The target was a sensor histidine kinase from Actinomycetes, or possibly one domain of it.

Target sequence: MLGLLRETGEPSVAAPQRTLSDLDELIADTRSAGTSVRSRSRGSLDTLPAVVSREGYRIVQEGLTNAARHGHGPVTVRVDVSPDGLEIELINAVARSASGGAAAPGGGRGLIGMRERVLLLGGRVTAGVDGEVWRVRVRLPIGADG

Starting minibinder: MRYYAKEGDEIVLDLLVDVIEEDGKTYYDVYDVNTENTERMTEEQFEHFLASMSLFFNLVREN

Modelled complex:
Amino acid sequence: MLGLLRETGEPSVAAPQRTLSDLDELIADTRSAGTSVRSRSRGSLDTLPAVVSREGYRIVQEGLTNAARHGHGPVTVRVDVSPDGLEIELINAVARSASGGAAAPGGGRGLIGMRERVLLLGGRVTAGVDGEVWRVRVRLPIGADG
Amino acid sequence: MRYYAKEGDEIVLDLLVDVIEEDGKTYYDVYDVNTENTERMTEEQFEHFLASMSLFFNLVREN
């Protein structure tokens, strides 16, 4: 019978999952597309459990995609690895110059999924307005609390 | 107006927003209750801020 996979043009998307080992490439690609990114990482990203590293990459990717939609000045990405876990900060200036960039309309795709995945990993998200910036901080545990 | 987000029973983001009309332009004075900081945003900046917060939180708006 048919109904099998005989559709031509199927986009197979079993691509390898990206991790924080790909962070430099993600930042470089974002810069090449016109978004000003400042980044700093500390600690050894190579020691992260695979699931934590993949989610960390997605968090940064989503934050940079959001920044790119505004066409604004620098977004700061900080990634810190410690025995307590992975911490990611996304920092945006509030009073940035009025850019002439055309902001793409935002579609809030997959937003609920990211927050829920952070919570499922036992992580935590906080945010606030602090001086001339607003920031989001995500923490993902990587060790057993003893 | 007020925007807040909860994680369990804890309020992890709590914003008081005043809308200011000045010289035909609209501004949003955003006061963060937890940090006690205020920042004035243009409409475009405020829309970006809310979209960014909605990436990570289920915001609740109150008048």
């Amino acid at each position: 019978m048919l109904g099998l996979l005989r559709e031509t043009g199927e986009p197979s998307v079993a691509a390898p999952q990206r991790t924080l080992s790909d962070l430099d490439e993600l930042i470089a690609d974002t810069r090449s597309a016109g978004t000003s990114v400042r980044s700093r990482s500390r600690g050894s990203l190579d020691t992260l459990p695979a699931v934590v590293s993949r989610e960390g990459y997605r968090i940064v990717q989503e934050g940079l995609t959001n920044a790119a939609r505004h066409g604004h000045g620098p977004v700061t990405v900080r990634v810190d690895v410690s025995p307590d876990g992975l911490e990611i900060e996304l920092i945006n200036a509030v009073a940035r110059s009025a850019s002439g960039g055309a902001a793409a309309p935002g579609g809030g795709r997959g937003l609920i999924g990211m927050r829920e995945r952070v919570l499922l990993l036992g992580g935590r998200v906080t945010a606030g307005v602090d001086g001339e910036v607003w920031r989001v901080r995500v923490r993902l545990p990587i060790g057993a609390d003893g | 107006m007020r925007y807040y987000a909860k994680e369990g029973d804890e309020i992890v983001l709590d914003l008081l927003v005043d809308v200011i009309e000045e010289d035909g332009k609209t501004y949003y004075d955003v006061y963060d209750v937890n940090t006690e900081n205020t920042e004035r945003m243009t409409e475009e900046q405020f829309e970006h801020f809310l979209a960014s917060m909605s990436l990570f939180f289920n915001l609740v708006r109150e008048n």

All complexes described here were modeled, so every binding outcome is a prediction rather than a measurement.

## Candidate 1: position 49

The first edit was F to W at position 49, in the binder's helix, where F49 rested against target V129 and W134. The candidate ranked worse than the starting design, which remained the baseline. No reliable pose emerged, though the larger indole may have been hard to accommodate.

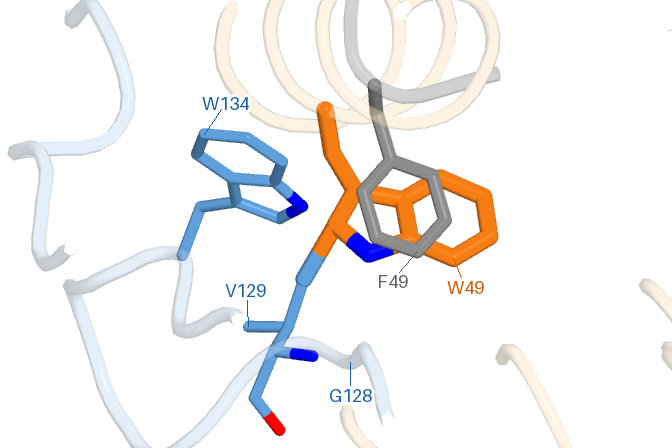
F to W at position 49, with the old side chain gray, the new one orange and target G128, V129 and W134 blue. Only one of the repeated predictions is pictured each time, with dashes for its possible hydrogen bonds; some don't hold up in repeat predictions, and the text doesn't count them.

## Candidate 2: position 39

E to K at position 39 reversed the charge of a fourth-strand residue lying against target V129. The ranking was essentially unchanged, and the baseline was kept. The lysine could not be placed with confidence, but the tie suggested little preference between the two charges.

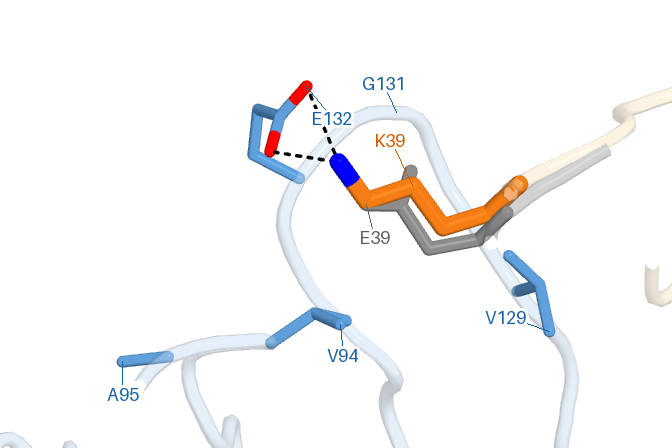
E to K at position 39, near target V94, V129 and E132.

## Candidate 3: position 41

On the same strand, M to K at position 41 replaced a side chain touching target V94. This candidate ranked worse. Its pose was uncertain; a charge may have been unwelcome beside the nonpolar valine.

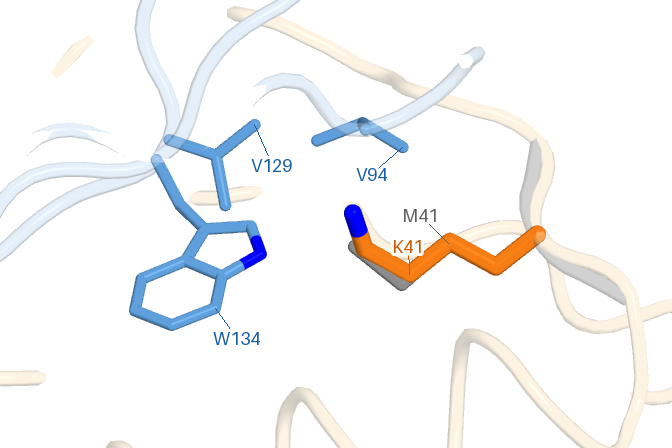
M to K at position 41, overlaid on the baseline pose with target V94, V129 and W134.

## Candidate 4: position 55

The binder's helical L55 contacted target E62, N66 and M114. With L to V at position 55, the design ranked worse. No dependable complex resulted, but valine's shorter reach and lower helix propensity were plausible causes.

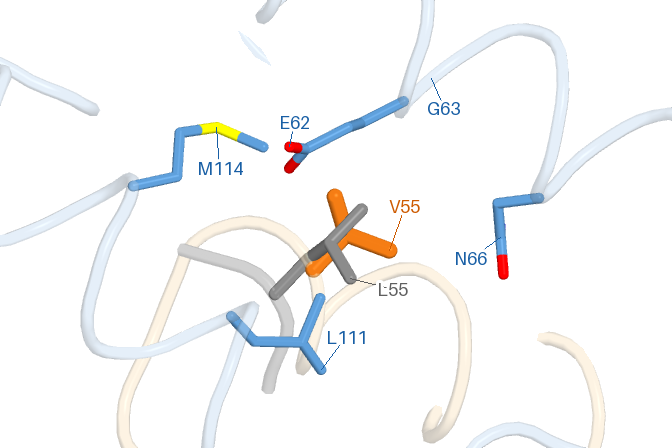
L to V at position 55, beside target E62, N66 and M114.

## Candidate 5: position 48

H to Y at position 48 enlarged a helical residue that lay against target H70 and W134. The candidate ranked better and became the baseline. Y48 kept both contacts, reached target N66, A67 and H72, and hydrogen-bonded to target N92. The longer, hydroxyl-tipped side chain probably suited this partly aromatic, partly polar site. Elsewhere, the backbone of binder K6 gained a hydrogen bond to target R115, and binder E39 met target E132.

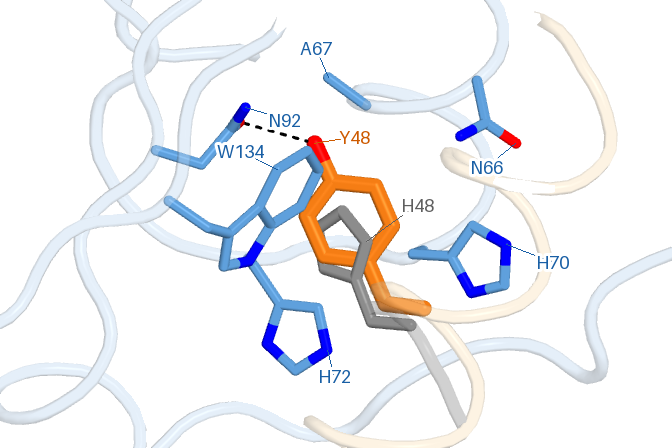
H to Y at position 48, among target H70, H72, N92 and W134.

## Candidate 6: position 56

F56, in the binder's helix, sat among target I59, L90, M114, V125, V136 and V138. The edit of F to H at position 56 ranked far worse. Although no trustworthy pose was obtained, a smaller, polar ring seemed poorly matched to such a hydrophobic pocket.

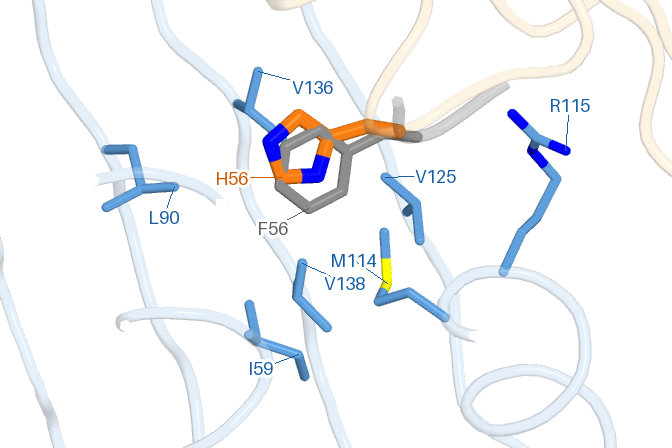
F to H at position 56, with target I59, L90, M114, V125, V136 and V138.

## Candidate 7: position 57

F to N at position 57 altered a loop residue that covered target V125, T126 and A127. The result ranked far worse. Its contacts could not be established, but a small amide presumably could not replace the ring's broad nonpolar face on this target strand.

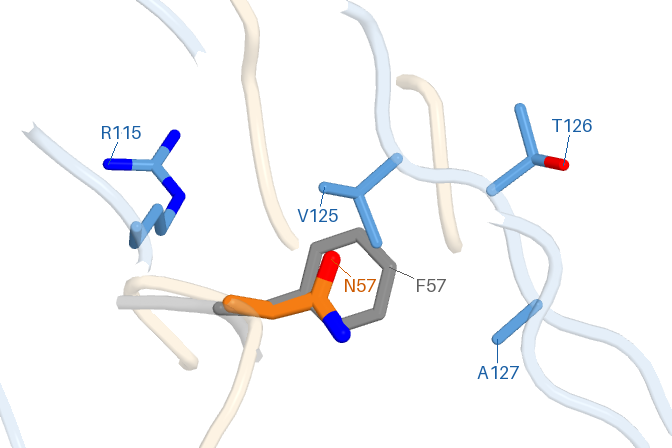
F to N at position 57, overlaid on the baseline pose with target V125, T126 and A127.

## Candidate 8: position 52

The binder's helical S52 hydrogen-bonded to target N66 and touched W134. S to K at position 52 ranked worse. Lysine still touched target W134 and hydrogen-bonded to N92 and the G63 backbone, but binder K6, E7 and M41 lost their respective contacts with target R115, R124 and V94. These losses, or the cost of burying a charge, may have outweighed the new bonds.

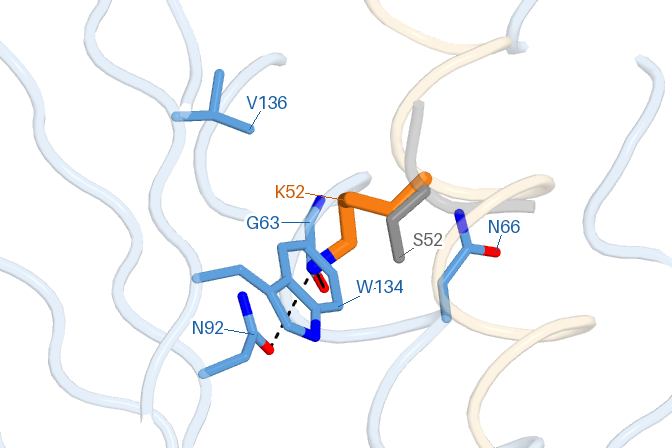
S to K at position 52, near target G63, N66, N92 and W134.

## Candidate 9: position 55

L to N at position 55 put an amide where the baseline's leucine met target E62 and M114. It ranked worse. N55 only grazed target N66, R109 and M114, and binder Y48 and F56 lost some packing, although binder E10 gained a salt bridge to target R124. As with valine, the side chain was probably too short.

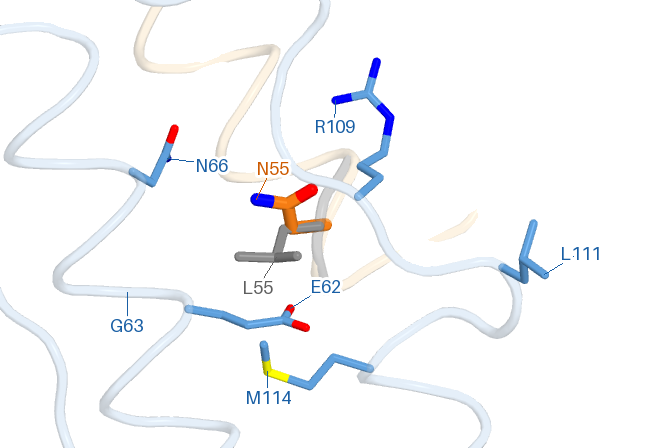
L to N at position 55, with target E62, N66, R109 and M114.

## Candidate 10: position 57

F to V at position 57 placed a small hydrophobic residue where the ring had lain along target V125 to A127. This candidate ranked far worse and had no credible pose. Nonpolar character alone was apparently insufficient.

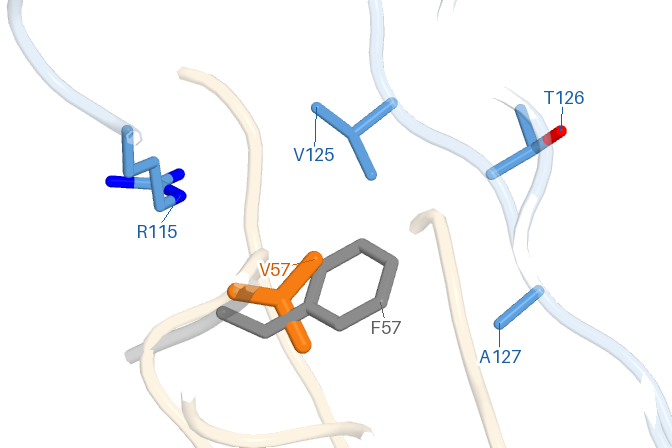
F to V at position 57, superimposed on the baseline pose beside target V125 to A127.

## Candidate 11: position 13

L13, on the binder's second strand, touched target A127. After the edit of L to Y at position 13, the design ranked far worse. The geometry remained unresolved, but a close approach to the small alanine may have left no room for tyrosine.

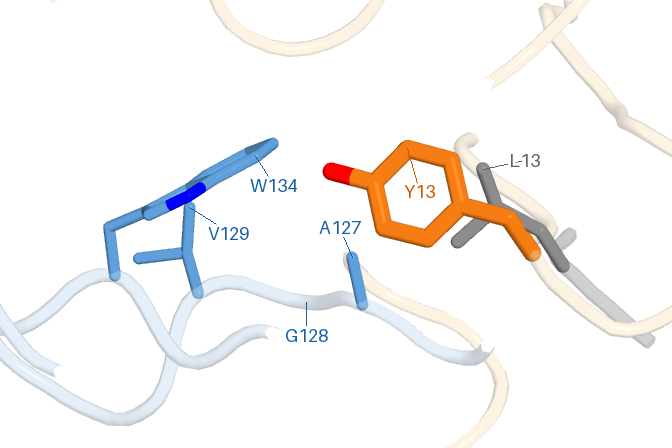
L to Y at position 13, near target A127, G128 and V129.

## Candidate 12: position 57

F to I at position 57 exchanged the ring over target V125 to A127 for a branched chain longer than valine. It ranked far worse, without a reliable pose. Together with asparagine and valine, isoleucine pointed to a need for a large, flat side chain here.

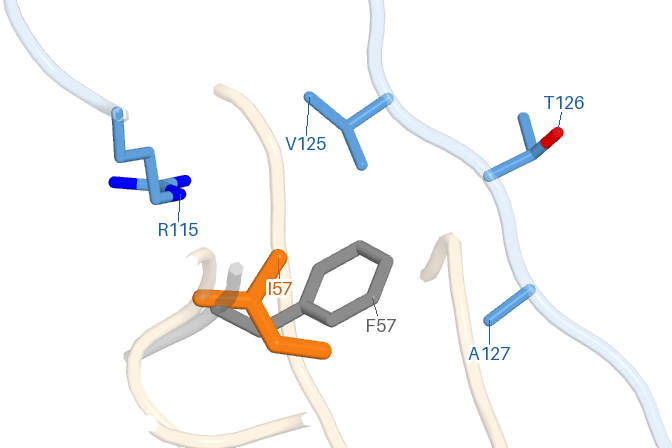
F to I at position 57, laid onto the baseline pose with target V125 to A127.

## Candidate 13: position 45

The binder's helical Q45 hydrogen-bonded to the backbone of target V94. Q to W at position 45 ranked worse. Tryptophan leaned on target A93 instead, and the salt bridge from binder E7 to target R124 disappeared. The new packing probably did not repay the lost polar interactions.

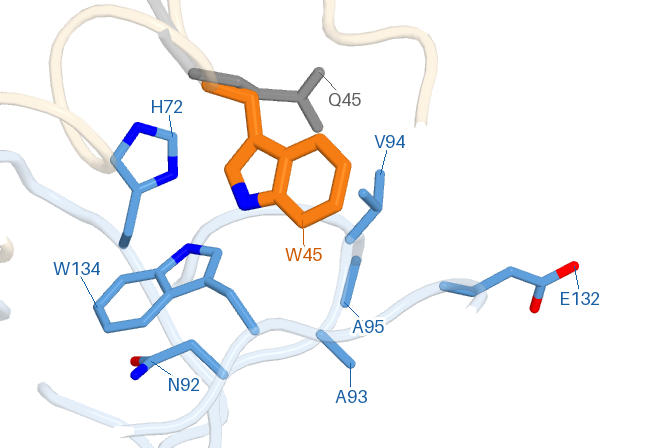
Q to W at position 45, beside target A93, V94 and A95.

## Candidate 14: position 52

S to M at position 52 replaced the serine that bonded to target N66 and touched W134. The design ranked better, and the edit joined Y48 in the baseline. M52 packed against target G63, N66 and W134, while binder Y48 lost contact with N66. Methionine likely filled available space without the charge that lysine had brought.

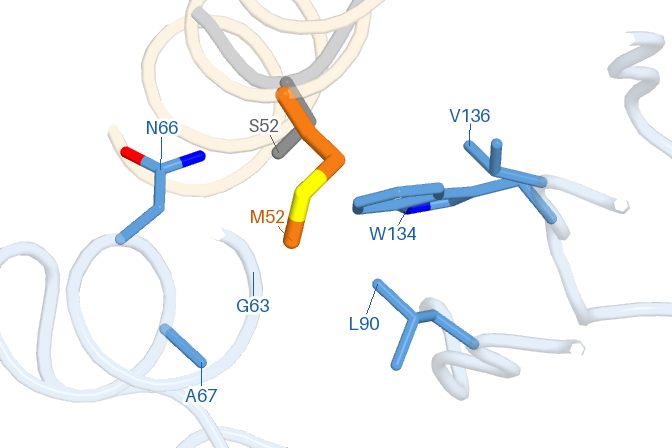
S to M at position 52, among target G63, N66, L90 and W134.

## Candidate 15: position 48

Y to H at position 48 restored the original residue where tyrosine contacted target A67, H70, H72 and W134 and hydrogen-bonded to N92. The reversion ranked worse. Histidine kept most of these neighbors and bonded to target N66, but no longer reached N92, suggesting that tyrosine's reach still mattered alongside binder M52.

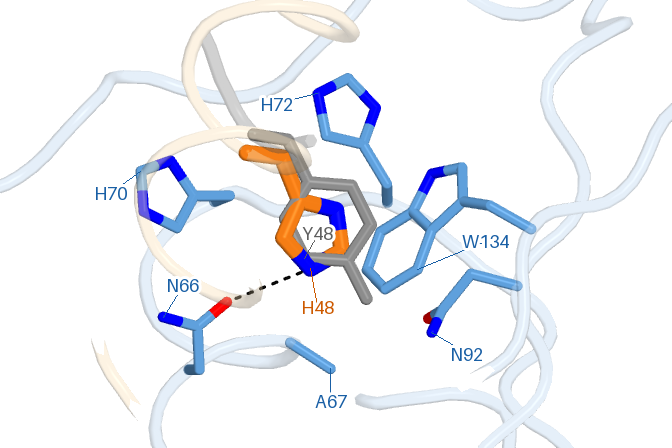
Y to H at position 48, with target N66, H70, N92 and W134.

## Candidate 16: position 32

D32, on the binder's third strand, touched target V129 and hydrogen-bonded to its backbone. D to I at position 32 ranked worse. Isoleucine packed along target A127 to V129, but the bonds from binder positions 32 and 35 to the V129 backbone both vanished. Their loss probably outweighed the gains, although other contacts also shifted.

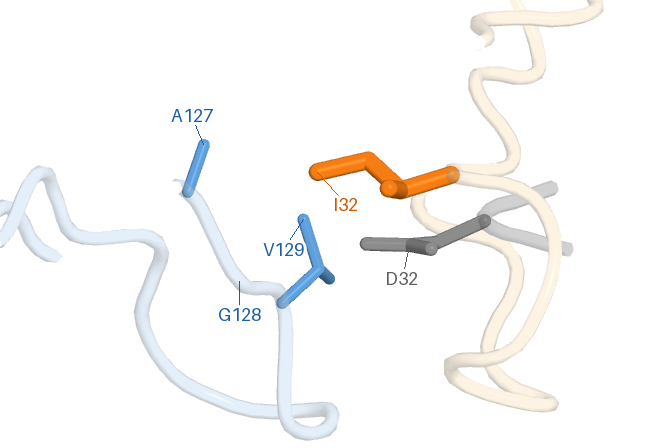
D to I at position 32, beside target A127, G128 and V129.

## Candidate 17: position 32

D to Y at position 32 substituted an aromatic ring for the aspartate bonded to target V129. The candidate ranked far worse. No pose could be trusted, but tyrosine may have forfeited the backbone bond, as isoleucine had, while adding more bulk.

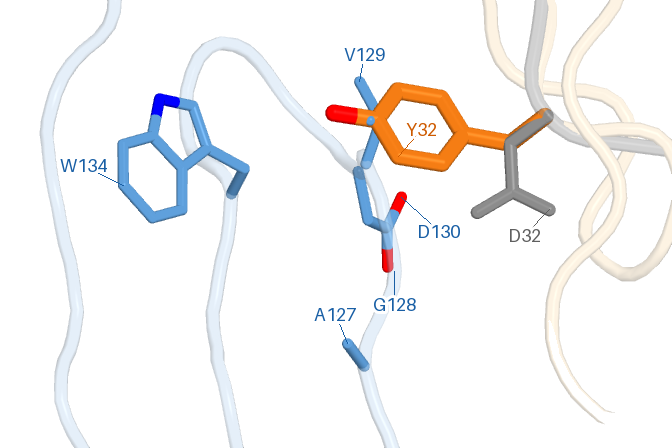
D to Y at position 32, near target V129, D130 and W134.

## Candidate 18: position 39

In the baseline, binder E39 touched target V94, V129 and E132 and hydrogen-bonded to the E132 backbone. With E to L at position 39, the design ranked far better and became the baseline. Leucine gave up the bond but kept those neighbors and added target V133. Binder N37 gained packing against target V129, while binder M41, F49 and A51 lost contacts. Since lysine had made little difference, the benefit probably came from hydrophobic packing among the valines rather than simply from removing a negative charge.

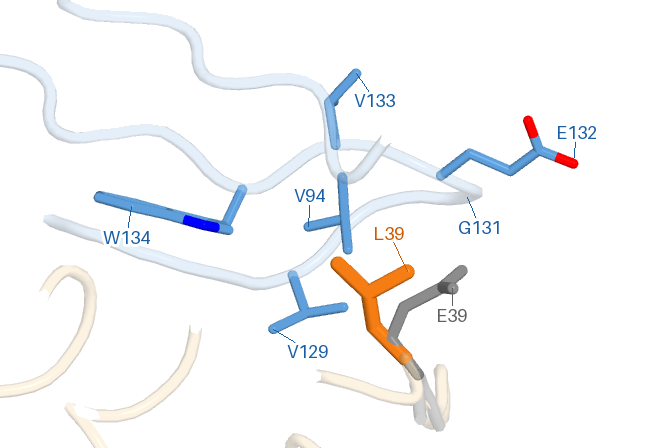
E to L at position 39, among target V94, V129, E132 and V133.

## The final design and the target's preferences

The best design combined H to Y at position 48, S to M at position 52 and E to L at position 39. It ranked far better than the start, with a confidently predicted interface.

Final sequence: MRYYAKEGDEIVLDLLVDVIEEDGKTYYDVYDVNTENTLRMTEEQFEYFLAMMSLFFNLVREN

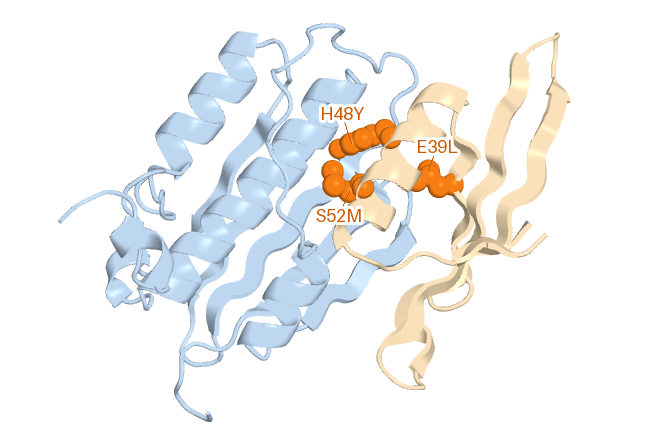
The final complex, with the target pale blue, the binder pale orange and the edited side chains as orange spheres.

The predictions favored a hydrophobic center, with binder F56 in the pocket around target L90 and M114, binder F57 across target V125 to A127, and leucines at binder positions 13 and 55. Around it, they preferred tyrosine at 48 to reach target N92, methionine at 52 beside target W134, and leucine at 39 among the target's valines. They also favored keeping binder M41, along with the polar D32 and Q45, which hydrogen-bonded to the target backbone.

The edits most strongly disfavored were histidine at 56, smaller nonaromatic residues at 57, and tyrosine at 13 or 32. The predictions also argued against lysine at 41 or 52, shorter side chains at 55, isoleucine at 32, and tryptophan at 45 or 49.